User: The target is a maleylpyruvate isomerase family mycothiol-dependent enzyme from Nonomuraea.

Target sequence: MSSVMVPYAEQVALMDDLLAELSGPQWEAPIAGHGTVRGLVEHLAANDATVARFMGVRGTSGLPVHRRWREQAGGLLERVSTGSEVLLGVEVALAGARPARAPLRQALIQRTFETWTHADDIRAATDRSQEPPRPEHVHMIAEFGLALLPRAMREPRRDVSATVVLTGPGGGTWTIPLSPASGHVAVLVSAGAVDFCRLLANRRPPDSFPYAAEGDSALARDMISAAATLGCD

Starting minibinder: MSLMKRQLKRVLENNPDDEEAMKSTILDFFKARGYITTEDVKEQIESMSVDELKSLIRFFLKVFYEDDDFDFDDDD

Co-folded model of the target and the binder:
Amino acid sequence: MSSVMVPYAEQVALMDDLLAELSGPQWEAPIAGHGTVRGLVEHLAANDATVARFMGVRGTSGLPVHRRWREQAGGLLERVSTGSEVLLGVEVALAGARPARAPLRQALIQRTFETWTHADDIRAATDRSQEPPRPEHVHMIAEFGLALLPRAMREPRRDVSATVVLTGPGGGTWTIPLSPASGHVAVLVSAGAVDFCRLLANRRPPDSFPYAAEGDSALARDMISAAATLGCD
Amino acid sequence: MSLMKRQLKRVLENNPDDEEAMKSTILDFFKARGYITTEDVKEQIESMSVDELKSLIRFFLKVFYEDDDFDFDDDD
């Protein structure tokens, strides 16, 4: 069993439990960009189905959205957990607002990230405490976002790298090239790891996001702005 | 029965020790599913044992073609 499946399975289980707790009125609570909690879960089910279809999981009709989503996520989990590790390397279409192809491994990380993000949206909309992901999930989400960050930069950079220090559980230190060739480290950016995952999810405004920068502070600002474009609807 | 299902079954039944036929069939299946195979994936397939190749082909038959009408029962 690939270690990438464990965080996805855990986030699916947490979302399943959350949805089972919702009252009828809570399903209709407003969520910006999705209408209601129900609309958000429809969105999540559609995105999970996009990835699940590559693994032969068929859609179901006529079920309430909670059941449809759970069957899609469960089918994807079952097929990947019983399949060969080679499948994690094949490139499939990512779901979401940024069309891209990536290895199935990265698609599963994206599904983990989106599932956590939308569970937090539902908690906020229904007056529940928002919870950070487990440290292993934080680390995985941050690393996923940092891998995409160079492509999200508005302006390509030449021969520079940046060091990103994320603090707290699940954090770490990454040095990322901002161009195809490695270059000198032009900036060190530091921030809270969980806050950075929320920035990646476009749930923290970049203009008020707390970070520190040593070196090229304009580059740091551009990186923070780019990170906010990677996220979930 | 789809052409891809037939090809997968044939290589298991008629060519059980032919690694190159199995690798070729797996790559054809990836193409049919819309999977894009990188050089790393191709290298991984090239390094797989006969038993690993068979297991992967059986997995494809089970997962993608199990509800086809008639040949479902033989995959174990």

Every structure and outcome here is a computed view of the interface, not a laboratory measurement.

Does tyrosine in place of the binder's Val41 reduce predicted affinity?

Model: Yes, sharply. Val41 rests against the target's Gly89 and Val90, and a ring may be too bulky there, though the tyrosine design gives no reliable pose to check. The starting design remains the parent.

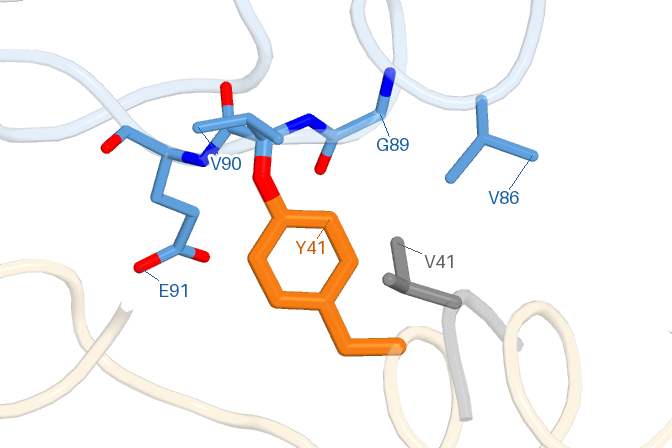
Tyrosine in place of Val41 near target Gly89 and Val90, with the old side chain gray, the new one orange and target residues blue. These views use one predicted model apiece and draw its polar contacts as dashes; the description keeps to bonds found in a majority of the models.

User: Say what methionine in place of Tyr35, with isoleucine in place of Val50, does to the interaction.

Model: It tightens the modelled interaction, and this design becomes the parent. Met35 keeps tyrosine's packing against target Phe54 and Val90 but gives up its hydrogen bond to the Phe54 backbone. Position 50 makes no lasting contact either way. Elsewhere, binder Met48 meets target Val86, while binder Phe60 leaves target Leu87. This design alone cannot separate the swaps.

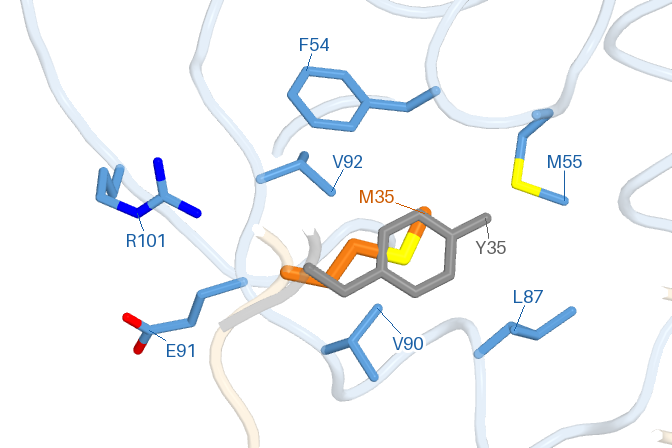
Methionine in place of Tyr35, with target Phe54, Val90 and Val92.

User: What is the expected outcome of phenylalanine in place of Leu56?

Model: Probably unchanged binding. Leucine only grazes the target's Ser84 and Val86, whereas the ring lies against both and reaches Leu87. The added contact brings no clear benefit, so the parent stays.

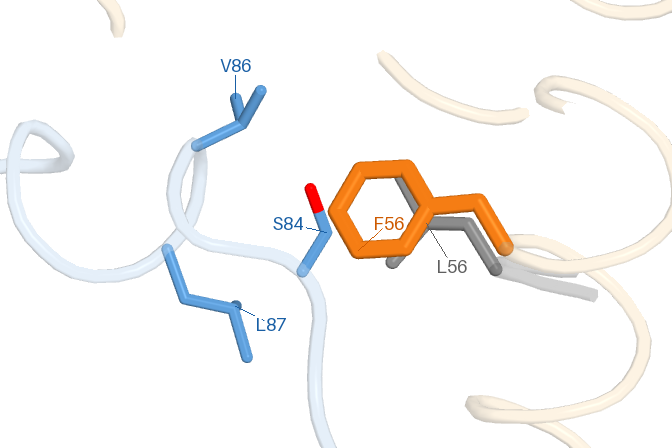
Phenylalanine in place of Leu56, with target Ser84, Val86 and Leu87.

User: Does glutamate in place of Gly34 lower predicted affinity?

Model: No, it raises it, making this the new parent. Both residues use their backbone to hydrogen-bond with target Arg101, and binder Met35 now reaches target Val92. Replacing glycine may steady the loop, and a negative charge could suit the nearby arginine, although no salt bridge appears.

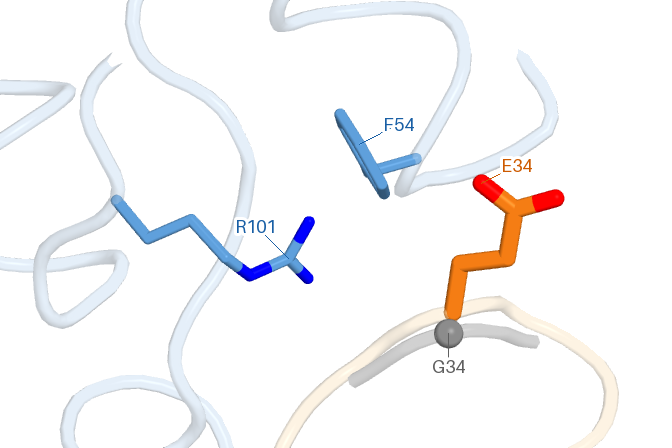
Glutamate in place of Gly34, with target Phe54 and Arg101.

User: How do isoleucine in place of Val41 and tyrosine in place of Met48 affect the interaction?

Model: They loosen it greatly in the prediction, and neither is kept. Ile41 touches target Gly89 and Val86 instead of Gly89 and Val90, while Tyr48 meets Val86 as methionine does. Binder Phe30 shifts from target Leu87 to Val86, and binder Phe64 loses target Gly56. The extra bulk may displace the binder, but either swap could be responsible.

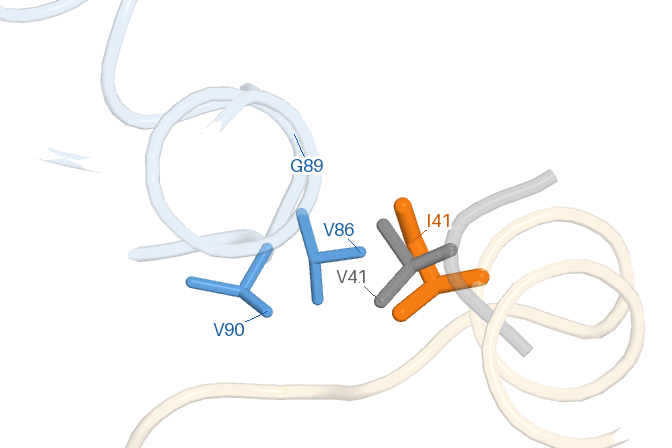
Isoleucine in place of Val41, with target Val86, Gly89 and Val90.

User: What should I expect from histidine in place of Leu56?

Model: Probably much weaker binding, so the parent stands. Histidine gains a hydrogen bond to target Ser84, but binder Phe30 loses target Leu87, and binder Met35 trades target Val92 for Leu87. Since phenylalanine is tolerated, polarity seems a likelier problem than size.

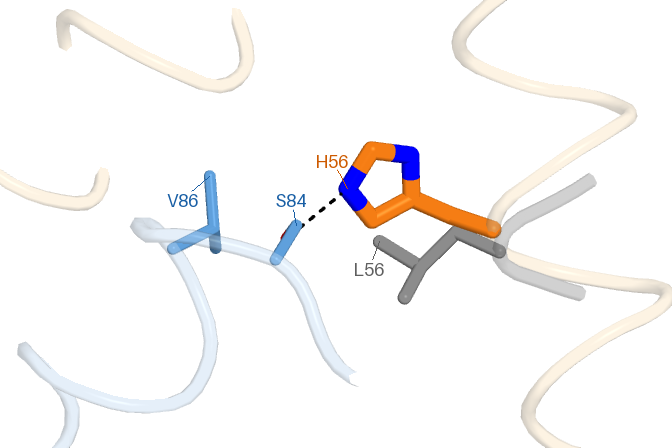
Histidine in place of Leu56, with target Ser84 and Val86.

User: Does tryptophan in place of Phe59 reduce predicted affinity?

Model: No, it increases it, and this design takes over as parent. Tryptophan keeps the packing against target Thr82, Gly83 and Leu87, extends to Arg79, and hydrogen-bonds with Thr82's backbone and side chain. A broader ring with a polar NH plausibly suits this partly polar surface. Binder Asp67 also gains a salt bridge to target Arg58, and binder Phe64 reaches target Phe54 as Met35 leaves it.

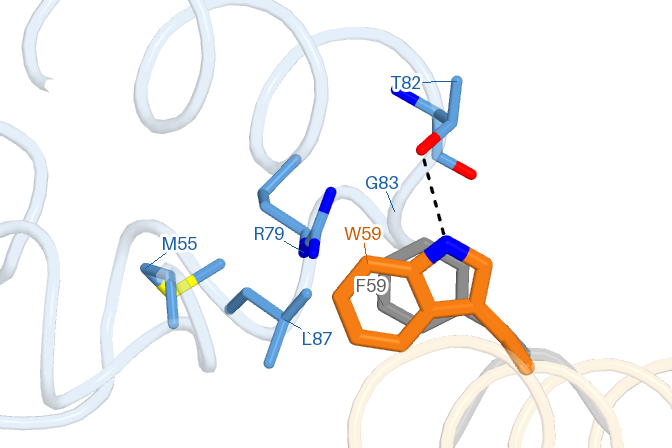
Tryptophan in place of Phe59, with target Arg79, Thr82, Gly83 and Leu87.

User: Say what leucine in place of Asp67 does to the interaction.

Model: Nothing notable; the predicted interaction holds and the parent stays. Leucine loses both the packing and the salt bridge with target Arg58, suggesting that this charge pair contributes little.

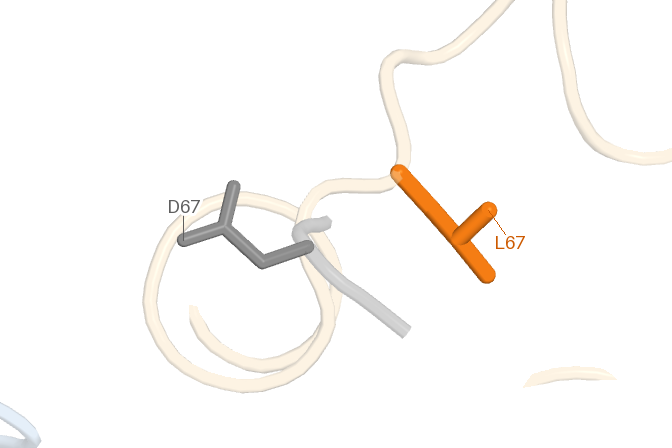
Leucine in place of Asp67, with the parent laid onto the new pose and no target residue near enough to draw.

User: What is the expected outcome of threonine in place of Ile36?

Model: Probably similar binding, so the swap is not adopted. The backbone hydrogen bond to target Glu91 persists, and packing against target Arg101 gives way to a hydrogen bond with it. Either kind of contact seems adequate.

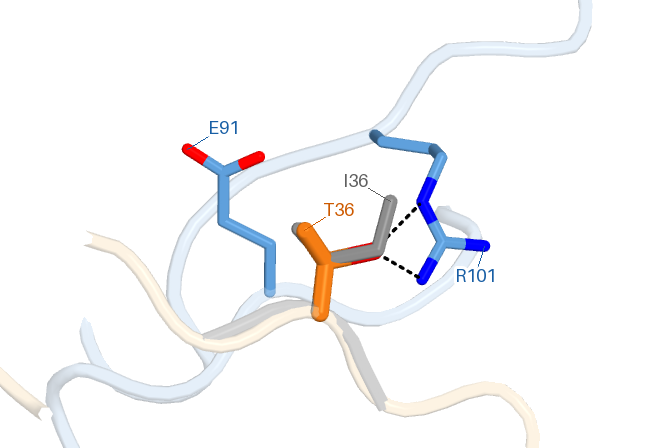
Threonine in place of Ile36, with target Glu91 and Arg101.

User: Do histidine in place of Arg33 and glutamate in place of Leu56 lower predicted affinity?

Model: Yes, they lower it, and the parent is retained. His33 loses arginine's hydrogen bond to the target's Arg53 backbone and only brushes Phe54. Glu56 hydrogen-bonds to target Ser84, while binder Gln44 and Met48 leave target Val86. The result echoes histidine at 56, but either swap could carry the cost.

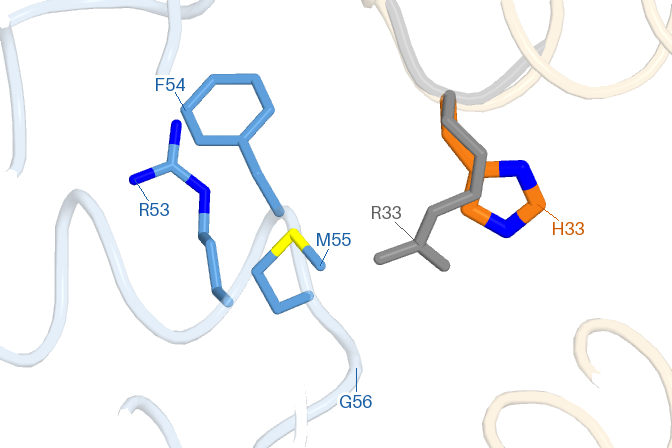
Histidine in place of Arg33, with target Arg53 and Phe54.

User: What do aspartate in place of Phe64 and lysine in place of Asp68 do to the interaction?

Model: Little, according to the prediction, so the parent stays. Phe64's packing on target Phe54, Met55 and Gly56 disappears, along with its backbone hydrogen bond to Arg58 and Asp68's faint contact with that arginine. Neither replacement holds a contact. Binder Trp59 gains hydrogen bonding to target Arg79, and binder Val63 reaches target Gly56, which may compensate.

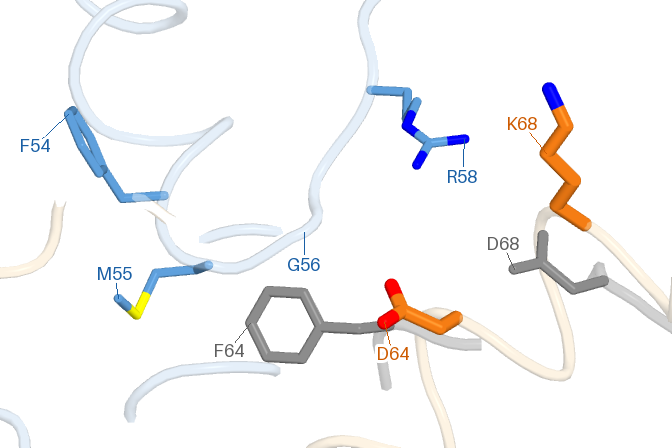
Aspartate in place of Phe64 and lysine in place of Asp68, with target Phe54, Met55, Gly56 and Arg58.

User: What is the expected outcome of valine in place of Phe30 and aspartate in place of Arg33?

Model: Probably greatly diminished binding, and both are discarded. In the parent, Phe30 covers target Leu87 and Val90, and Arg33 bonds to the target's Arg53 backbone. Shorter side chains might reach neither site, but the pose is too uncertain to tell, and the swaps are not separated.

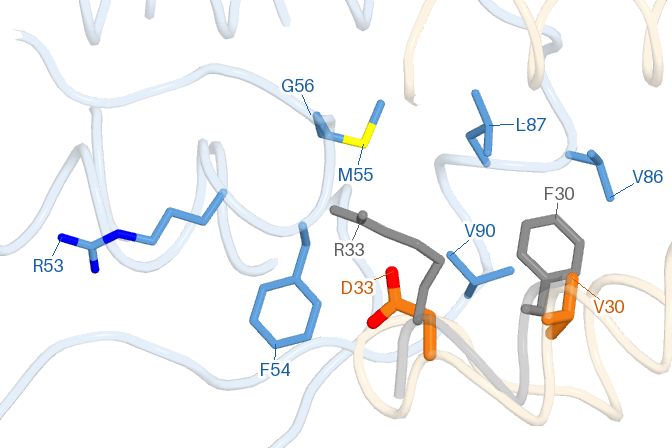
Valine in place of Phe30 and aspartate in place of Arg33, laid onto the parent's pose near target Arg53, Leu87 and Val90.

User: Does tyrosine in place of Met35 reduce predicted affinity?

Model: Yes, it does, so methionine stays. Tyrosine regains its packing and hydrogen bond with target Phe54 and keeps Val90, but misses Val92. Binder Phe64 also loses Phe54. This reversal isolates position 35 and suggests that a flexible nonpolar chain fits better than the ring.

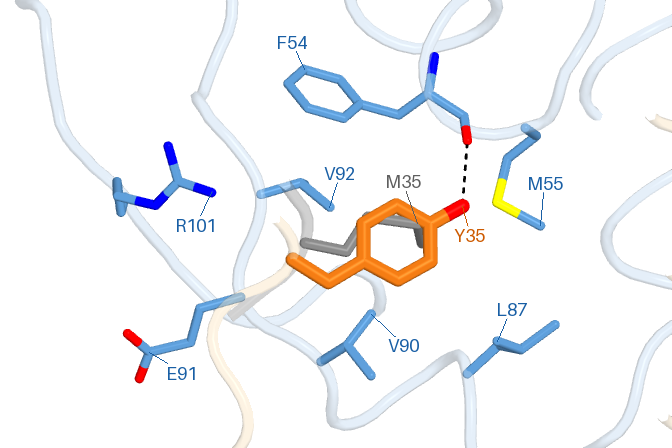
Tyrosine in place of Met35, with target Phe54, Val90 and Val92.

User: Say what glutamate in place of Ile36, with serine in place of Asp67, does to the interaction.

Model: The modelled interaction holds about level, leaving the parent in place. Glu36 keeps the backbone bond to target Glu91 and adds a salt bridge to its packing on target Arg101, but sits near Glu91's like charge. Ser67 loses target Arg58. These effects may cancel, or each may be small.

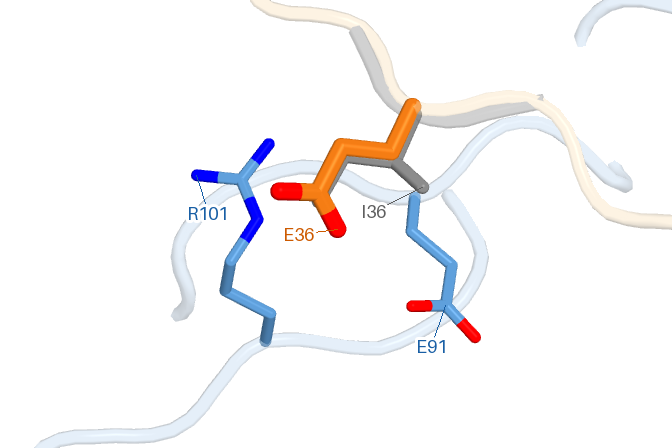
Glutamate in place of Ile36, with target Glu91 and Arg101.

User: What should I expect from aspartate in place of Glu66?

Model: Probably unchanged binding, with the same parent. Neither residue keeps contact with the target. Neighbouring Asp67 loses its salt bridge to target Arg58, again at no evident cost.

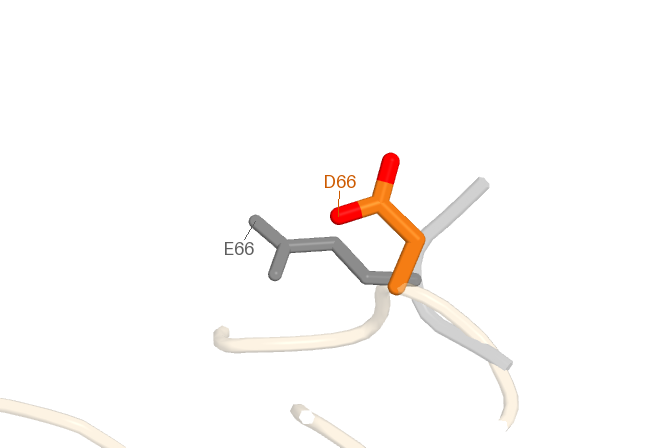
Aspartate in place of Glu66, with no target residue near enough to draw.

User: Does isoleucine in place of Gln44 lower predicted affinity?

Model: No, it leaves it about the same, and the parent stays. Both side chains lie against target Val86, while binder Met48 loses that contact in this design. A more hydrophobic residue at 44 offers no apparent advantage.

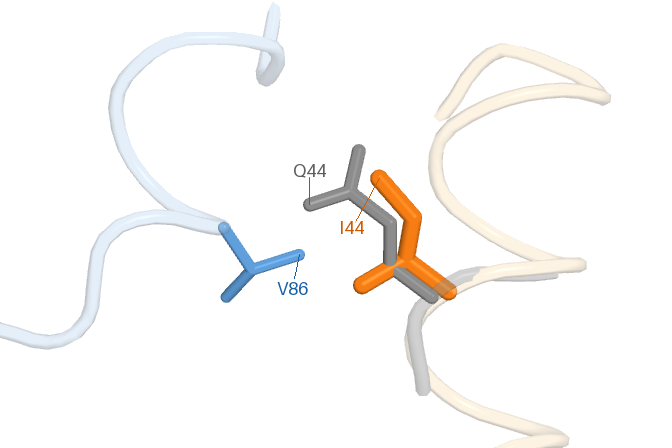
Isoleucine in place of Gln44, with target Val86.

User: What does arginine in place of Met35 do to the interaction?

Model: It loosens the predicted interaction severely and is not kept. Arginine touches target Phe54 and Val90 but loses Val92 and brings positive charge close to Arg101. Binder Glu34 and Ile36 lose their contacts with Arg101, and binder Arg33 loses its bond to target Arg53. Repulsion plausibly unsettles the whole loop.

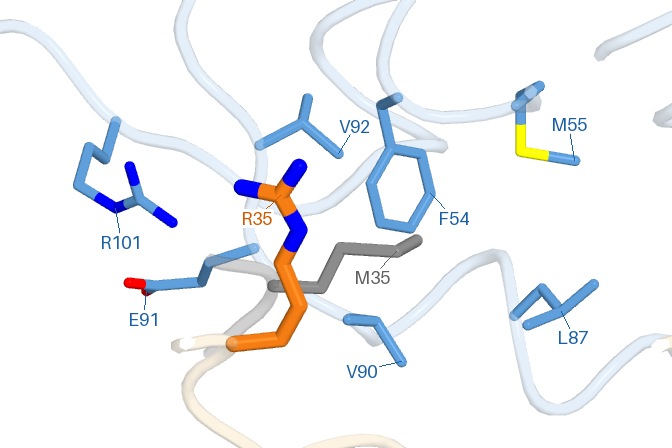
Arginine in place of Met35, with target Phe54, Val90, Val92 and Arg101.

User: Which design is best overall, and what does this target want?

Model: The design carrying Glu34, Met35, Ile50 and Trp59, which is predicted to bind far better than the start.

Its sequence: MSLMKRQLKRVLENNPDDEEAMKSTILDFFKAREMITTEDVKEQIESMSIDELKSLIRWFLKVFYEDDDFDFDDDD

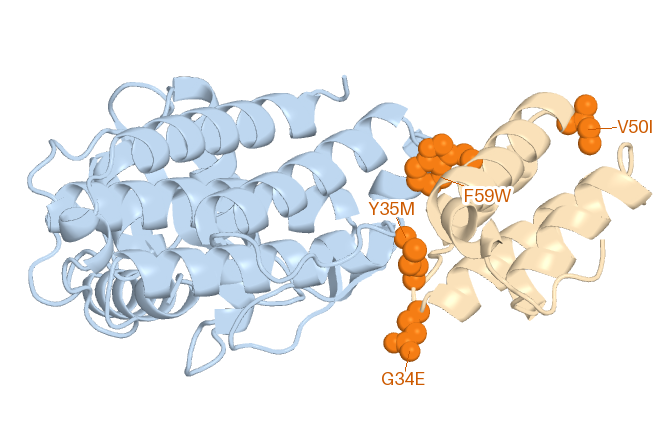
The final complex, with the target pale blue, the binder pale orange and side chains that differ from the start as orange spheres.

The predictions favor nonpolar cover for the target's Leu87, Gly89, Val90 and Val92, supplied by binder Phe30, a flexible Met35 and a compact Val41. They favor tryptophan at binder position 59, combining packing with hydrogen bonding at target Thr82, and glutamate over glycine at 34. Arg33 appears worth keeping, though it and Phe30 change only in paired swaps.

Binder position 36 holds target Glu91 through its backbone and accepts varied side chains. Positions 44, 64 and 66 to 68 tolerate the swaps tried, and Ile50 has no demonstrated role.

The predictions argue against tyrosine or especially arginine at binder position 35, added bulk at 41, and polar residues at 56, even when they gain a hydrogen bond.